# A helical minibinder for a Prevotella histidine kinase-like ATPase domain

The target comes from a histidine kinase-like ATPase domain-containing protein of unclassified Prevotella: MSRLHFQPIKEQGSQILEEILKSPEISSCNKDVAMTLKLACEEIVVNVTSYAYPDGSDGFLDVDIQKNDSIVIRFEDGGVPFNPLEHEDPDTTLSWDERPIGGLGIFLVCSTMDDVRYAYEDHKNVLTIEKKYE

The starting binder has 83 residues: SSPREEKDRALLPVVQQWIEQYIIWIEEALAENPKITPDVKKQAYEILKKAREMLEKIEKGEASLNNAMEVLLKMDRVLAKAQ

This is the structural model for those sequences.
């Protein structure tokens, strides 16, 4: 089990992602599973670093990584309550200037993970993703 | 194949359709938004080239879902910069 703690600084999103992906649990997965997890983790890290703390307050991003029958990654932040799973699918009938920013990444996470769960508990957003690695 | 594998295989045509739509949107933004910076224009032209190359790979059956999704997500980020 890997437990990681970050300050969710927007300019450091790439470094945060690298530390997550270096974990033994993820780096030991086959190439296709590791790439799918990379894309999912990247979207989640971008969401936290860009939107969870809109006042620019210092906060946290905690990441727990477990590998048993599947890979389970739990993301916790203390930002504004936000359930990304309530987002609607992208609407391709809109013009370029009407399309809402965001949402595509979370749709792809939900489509490529075997399970995605959200809860708000103890003043934290808790998002859990699960991927079978075979 | 498992139900998950069939769902992942079915997702590639959906990603293809979105890549096609994002090409249209990025080209419209380039044509219609005079405030786009030269750096964002450069990024837009680069991702449009990669997007067209990915569509060719998909048509030939040579694309992976992960690589197509990576292109699409980069297109979304470039379009957001152009808005």
């Amino acid at each position: 089990m890997s437990r990681l703690h970050f300050q969710p600084i927007k300019e450091q999103g790439s470094q945060i992602l690298e530390e997550i992906l270096k974990s033994p649990e993820i780096s030991s997965c086959n190439k296709d599973v590791a790439m799918t997890l990379k894309l999912a983790c990247e979207e989640i890290v971008v969401n936290v670093t860009s939107y969870a703390y809109p006042d620019g307050s210092d906060g946290f991003l905690d990441v727990d990584i477990q590998k048993n029958d599947s890979i389970v990654i739990r993301f916790e932040d203390g930002g504004v309550p936000f359930n990304p799973l309530e987002h609607e699918d992208p609407d391709t009938t809109l013009s370029w200037d009407e399309r809402p920013i965001g949402g595509l990444g979370i749709f792809l996470v939900c489509s490529t993970m075997d399970d995605v769960r959200y809860a708000y508990e103890d003043h934290k957003n808790v998002l859990t993703i699960e991927k079978k690695y075979e | 194949s498992s139900p998950r594998e069939e769902k992942d295989r079915a997702l590639l045509p959906v990603v293809q359709q979105w890549i096609e739509q994002y090409i249209i949107w990025i080209e419209e933004a380039l044509a219609e938004n005079p405030k786009i910076t030269p750096d964002v224009k450069k990024q837009a032209y680069e991702i449009l080239k990669k997007a067209r190359e990915m569509l060719e790979k998909i048509e030939k059956g040579e694309a992976s879902l992960n690589n197509a999704m990576e292109v699409l997500l980069k297109m979304d980020r470039v379009l957001a910069k152009a808005q």

The site has two neighbouring parts. On the target's helices, Leu39, Leu104 and Leu108 form a hydrophobic patch, bordered by the charged Lys38, Glu42 and Glu43. Beside it runs a target loop bearing Pro90, Trp96 and Arg99. The binder lays helix 3 across the patch and helix 1 along the loop.

All structures and binding effects here are computed, and only experiments could confirm them. Each mutant is made from, and compared with, the running best, which is initially the starting binder.

## Helix 3 and the hydrophobic patch

The pair E70Q and L73I is predicted to be harmful. The binder's Glu70 forms a salt bridge with the target's Lys38 and rests against Met35 and Leu39, while Leu73 meets the target's Leu39, Glu43 and Leu108. Neither replacement keeps a stable contact. Glutamine lacks the charge and isoleucine branches closer to the backbone, so either could be responsible.

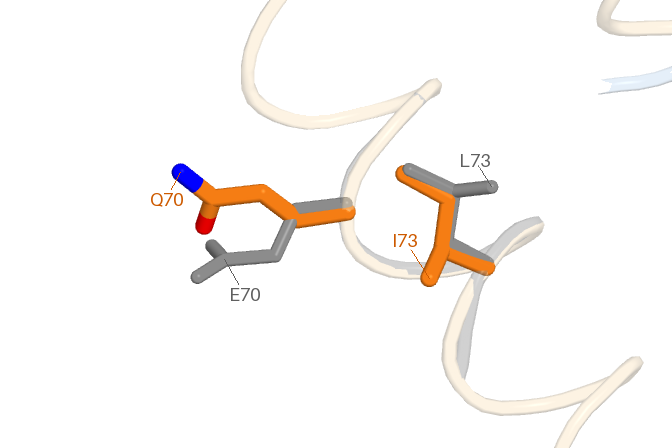
L73I and E70Q, with the old binder overlaid on the new pose, old side chains gray and new ones orange; target residues, blue in these close-ups, are too distant to be drawn here. The close-ups each come from a single predicted structure, whose polar contacts are dashed; the discussion ignores those that don't recur across predictions.

E32D with L72P is expected to reduce affinity. The shorter Asp32 loses the hydrogen bond that Glu32 makes to the target's Trp96. Leu72 lies against the target's Leu104, whereas Pro72 only grazes Leu104 and Leu108. Proline also lacks the backbone NH that a helix needs, so it may distort helix 3.

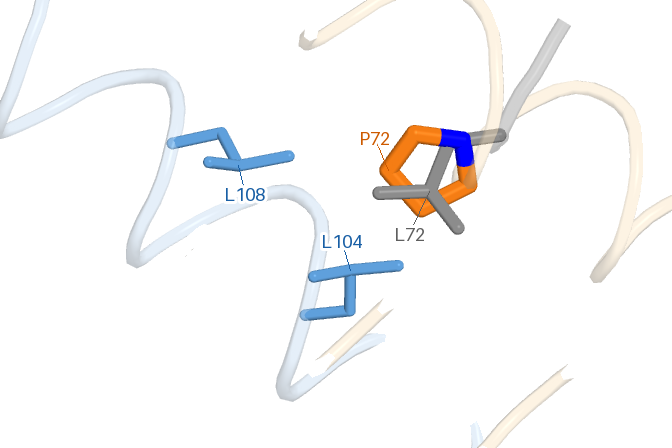
L72P near the target's Leu104 and Leu108.

## Around the target's Trp96 and Arg99

Together, P13A and A80N are predicted to be helpful. Binder position 13 makes no lasting target contact with either residue, though alanine may steady helix 1. Ala80 hardly reaches the target's Arg99 and Ile101, but Asn80 hydrogen-bonds to the former and nestles against the latter. Either change could supply the gain, and both are carried forward in the new running best.

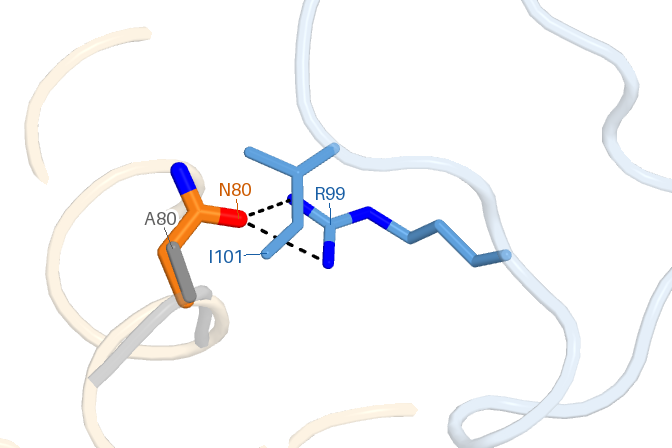
A80N with the target's Arg99 and Ile101.

Combining E28H and E32H is predicted to be harmless, and the running best stands. His32 gives up Glu32's contact with the target's Trp96, while His28 keeps Glu28's contact with that residue and adds a hydrogen bond. One bond may simply stand in for the other.

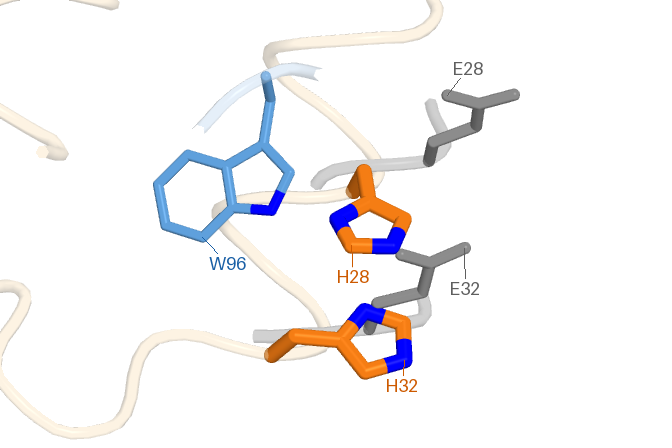
E28H and E32H beside the target's Trp96.

A large loss of affinity is expected from E70F with Q83K. Phe70 still covers the target's Met35 and Leu39 but cannot pair with Lys38. The binder's Gln83 hydrogen-bonds to the target backbone at Trp96 and Arg99, and to the Arg99 side chain; of these bonds, Lys83 keeps only that to the Arg99 backbone. The binder's Trp25 also loses some contact with the loop. Polar pairing suffers at both ends of the site, so the cost may be shared.

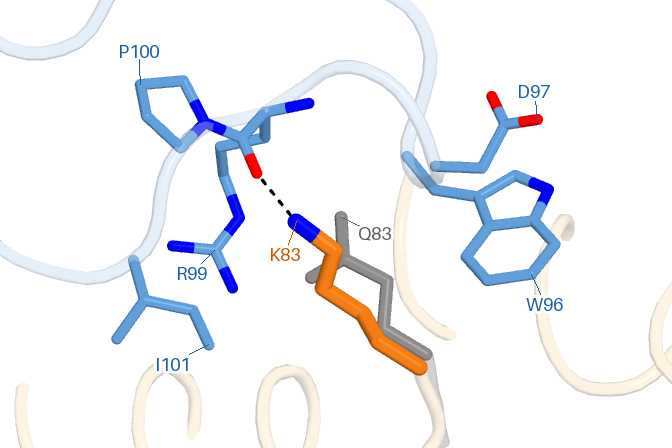
Q83K among the target's Trp96, Asp97, Arg99 and Ile101.

## Along helix 3

N66T plus L73V is predicted to be very harmful. In the running best, Asn66 hydrogen-bonds to the target's Thr36 and the backbone of Asp32, and Leu73 sits among the target's three leucines. The mutant cannot be placed reliably on the target, so its contacts are unknown. Both new residues are short and beta-branched, which might cost both reach and helix stability.

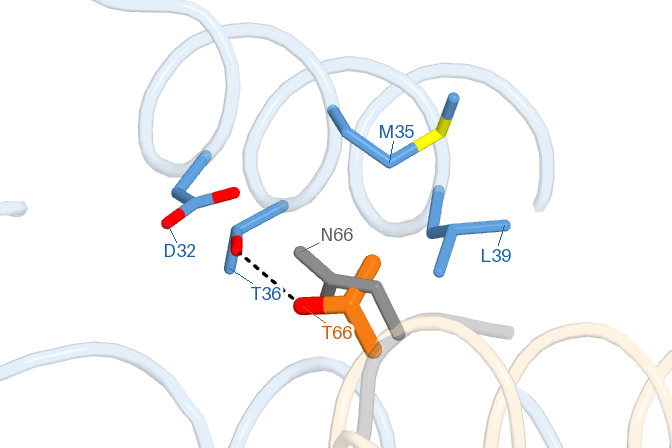
N66T with the target's Asp32, Met35, Thr36 and Leu39.

R4Q and L79I together are expected to leave affinity about where it is, so neither is kept. Gln4 no longer engages the target, which removes Arg4's close approach to the like-charged Lys131. Ile79 leans on the target's Arg99 as Leu79 does, suggesting that either shape serves there.

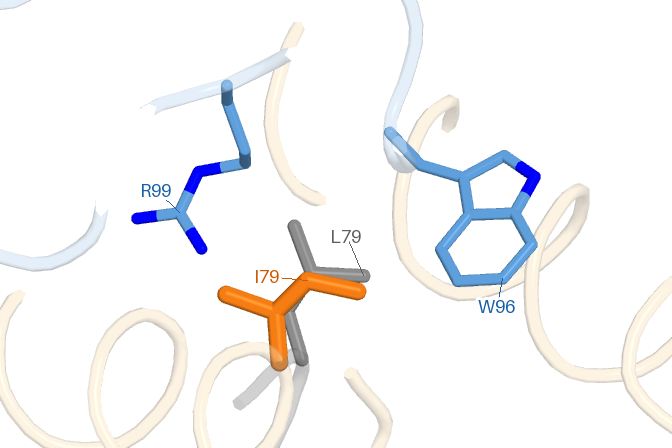
L79I near the target's Trp96 and Arg99.

On its own, Q83R is predicted to be harmless, with no gain to carry forward. Like Gln83, Arg83 touches the target's Trp96 and bonds to the loop backbone, now at Asp97 and Arg99. It also reaches Ile101, which may offset bringing a positive charge near the target's Arg99.

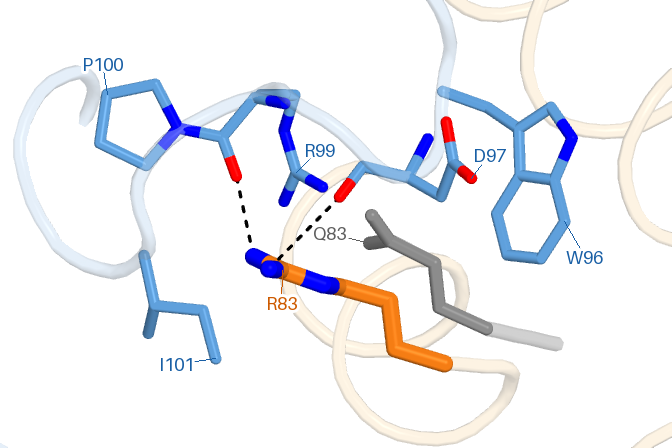
Q83R among the target's Trp96, Asp97, Arg99 and Ile101.

K7Y with M69F makes little predicted difference and is set aside. Tyr7 preserves Lys7's hydrogen bond to the backbone of the target's Ser111. Phe69, like Met69, touches the target's Leu108 and Thr112, but exchanges Leu39 for Phe107. This edge of the patch seems to accept either hydrophobic side chain.

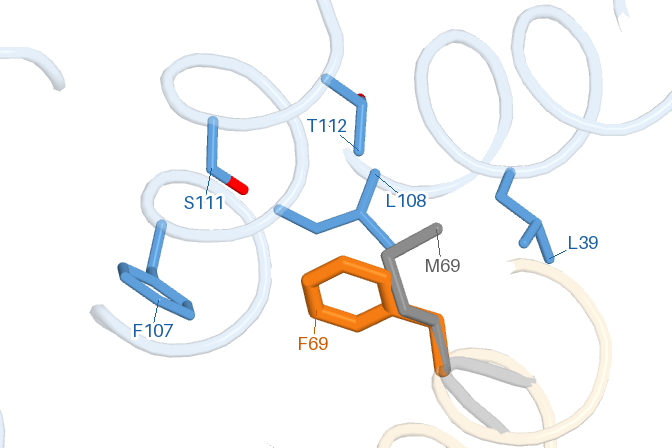
M69F with the target's Leu39, Phe107, Leu108 and Thr112.

R77K is predicted to be harmless, and the running best keeps arginine. Both residues form a salt bridge with the target's Glu42, so the charge probably matters more than the group carrying it.

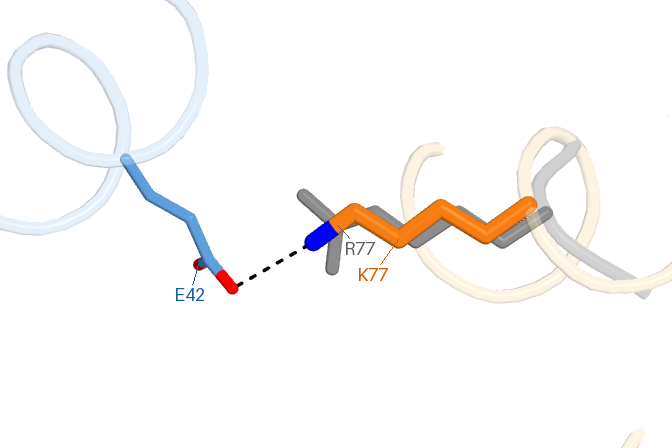
R77K facing the target's Glu42.

E70L together with R77M is expected to reduce affinity. The salt bridges to the target's Lys38 and Glu42 both disappear. Leu70 only brushes the target's Leu39, and Met77 finds no regular partner. The charged border of the patch apparently gives these nonpolar residues little in return, though their separate costs are unknown.

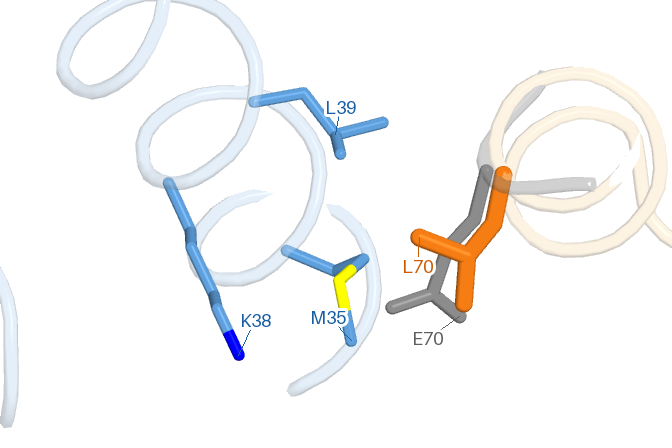
E70L near the target's Met35, Lys38 and Leu39.

The combination of N66L and L72I is predicted to be harmful. Leu66 still lies against the target's Asp32, Met35 and Thr36, but its side chain cannot make asparagine's hydrogen bonds. Ile72 leaves the target's Leu104 and only skims Leu108, and the binder's Leu73 loses Leu104 too. Lost bonds and looser packing may both contribute.

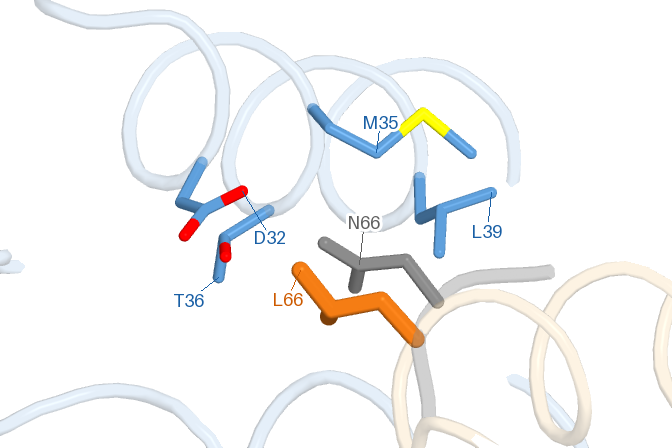
N66L with the target's Asp32, Met35, Thr36 and Leu39.

Affinity is expected to drop sharply with L72E and L73V. Glu72 stays against the target's Leu104 and bonds to its backbone, but places a charge at a hydrophobic surface. Val73 loses leucine's hold on the patch, making only faint contact with the target's Leu39 and Glu42. The binder's Tyr22 also comes away from the target's Arg99 and Leu104, hinting at a wider shift.

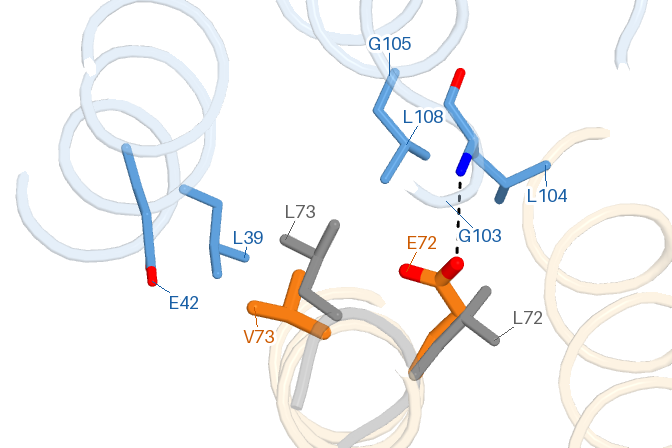
L73V and L72E near the target's Leu39, Glu42, Leu104 and Leu108.

L73I alone is predicted to be very harmful. Leu73 touches the target's Leu39, Leu104 and Leu108, whereas Ile73 meets only Glu43. The two residues are equal in size and similarly hydrophobic, so shape is the likely cause: leucine branches farther from the backbone, where it can spread across the patch. This change, made alone, shows that position 73 matters in its own right.

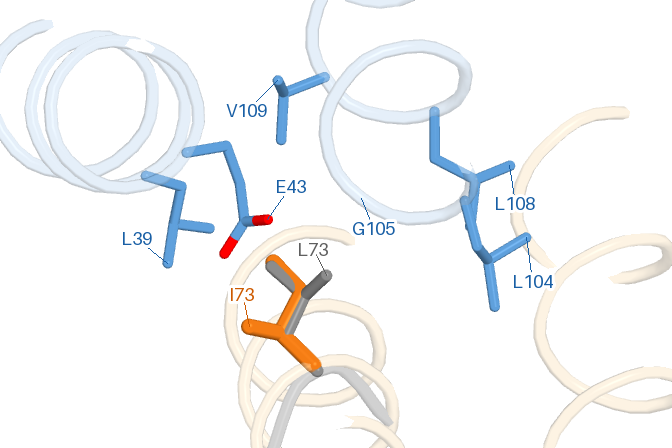
L73I with the target's Leu39, Glu43, Leu104 and Leu108.

## Helix 1 and the target loop

W18L is expected to enhance affinity, and this mutant becomes the running best. The binder's Trp18 touches the target's Pro90 and Thr92, while Leu18 retains just Pro90. The contacts do not explain the gain; perhaps a smaller hydrophobic residue fits more comfortably beside the loop.

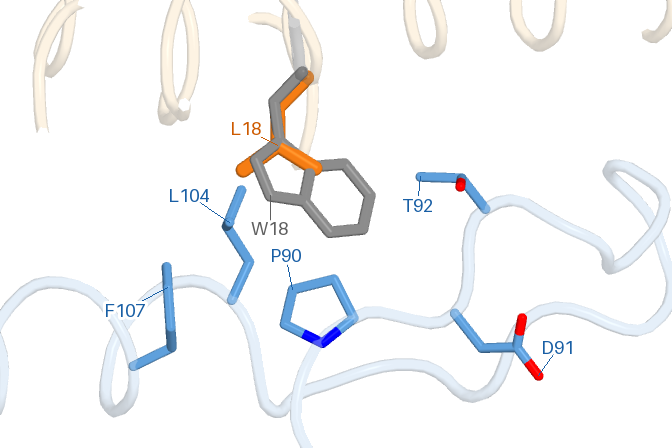
W18L near the target's Pro90, Thr92, Leu104 and Phe107.

E28Q with D39S is predicted to be harmless and is not adopted. Gln28 rests against the target's Trp96 as Glu28 does, so that contact seems not to need a charge. Binder position 39, on helix 2, stays clear of the target with either residue.

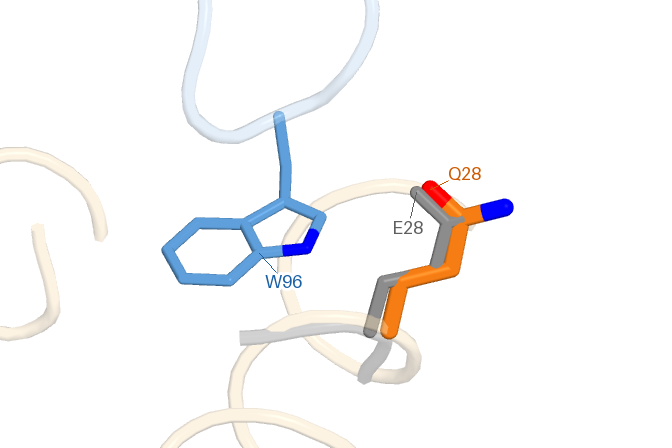
E28Q beside the target's Trp96.

L18K is expected to reduce affinity. Lys18 gives up leucine's contact with the target's Pro90, forms a salt bridge with Asp89, and lies against Leu104 and Phe107. The cost of stripping water from a charged residue in these hydrophobic surroundings may outweigh the new bridge.

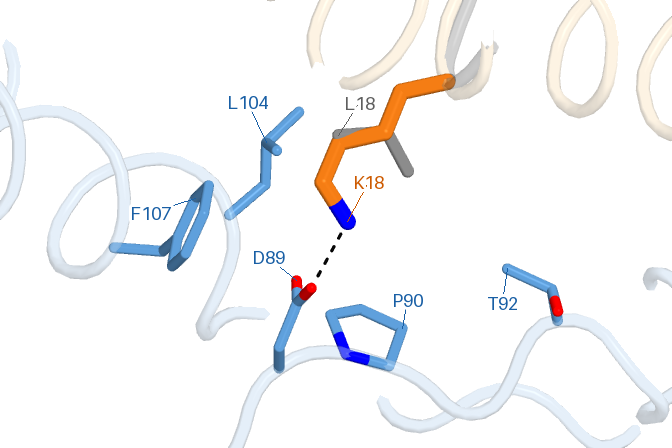
L18K with the target's Asp89, Pro90, Leu104 and Phe107.

## The whole interface

The best design overall carries P13A, W18L and A80N. It is predicted to bind far better than the starting binder, and its interface is modelled with confidence.

Its sequence is: SSPREEKDRALLAVVQQLIEQYIIWIEEALAENPKITPDVKKQAYEILKKAREMLEKIEKGEASLNNAMEVLLKMDRVLNKAQ

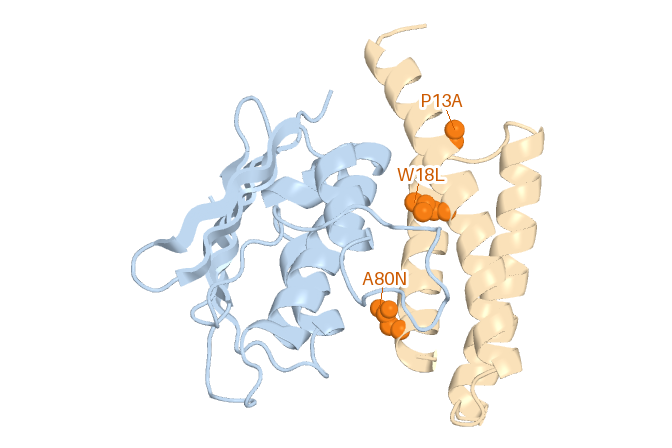
The final complex, with the target pale blue, the binder pale orange and the side chains that differ from the start shown as orange spheres.

The predictions favor leucine at binder position 73, against the target's hydrophobic patch, and disfavor beta-branched substitutes there. They also favor keeping Leu72, although its replacements are only tested in pairs. Position 69 accepts methionine or phenylalanine, and position 18 does best with leucine, ahead of tryptophan or lysine.

Around the patch, the predictions favor matched polar partners: Asn66 for the target's Asp32 and Thr36, Glu70 for Lys38, and arginine or lysine at 77 for Glu42. Nonpolar replacements here are best avoided, though that evidence also comes from paired changes.

At the target loop, the favored design has Asn80 bonding to Arg99 and glutamine at 83, where arginine does about as well. The binder's Trp25 and Tyr22 make extensive contacts but are never changed, so their importance is untested. Binder positions 28, 32 and 79 appear more forgiving. Overall, the predictions favor well-shaped hydrophobic side chains at the centre and complementary polar ones at the rim, with no proline within helix 3 and no charge pressed against the target's leucines.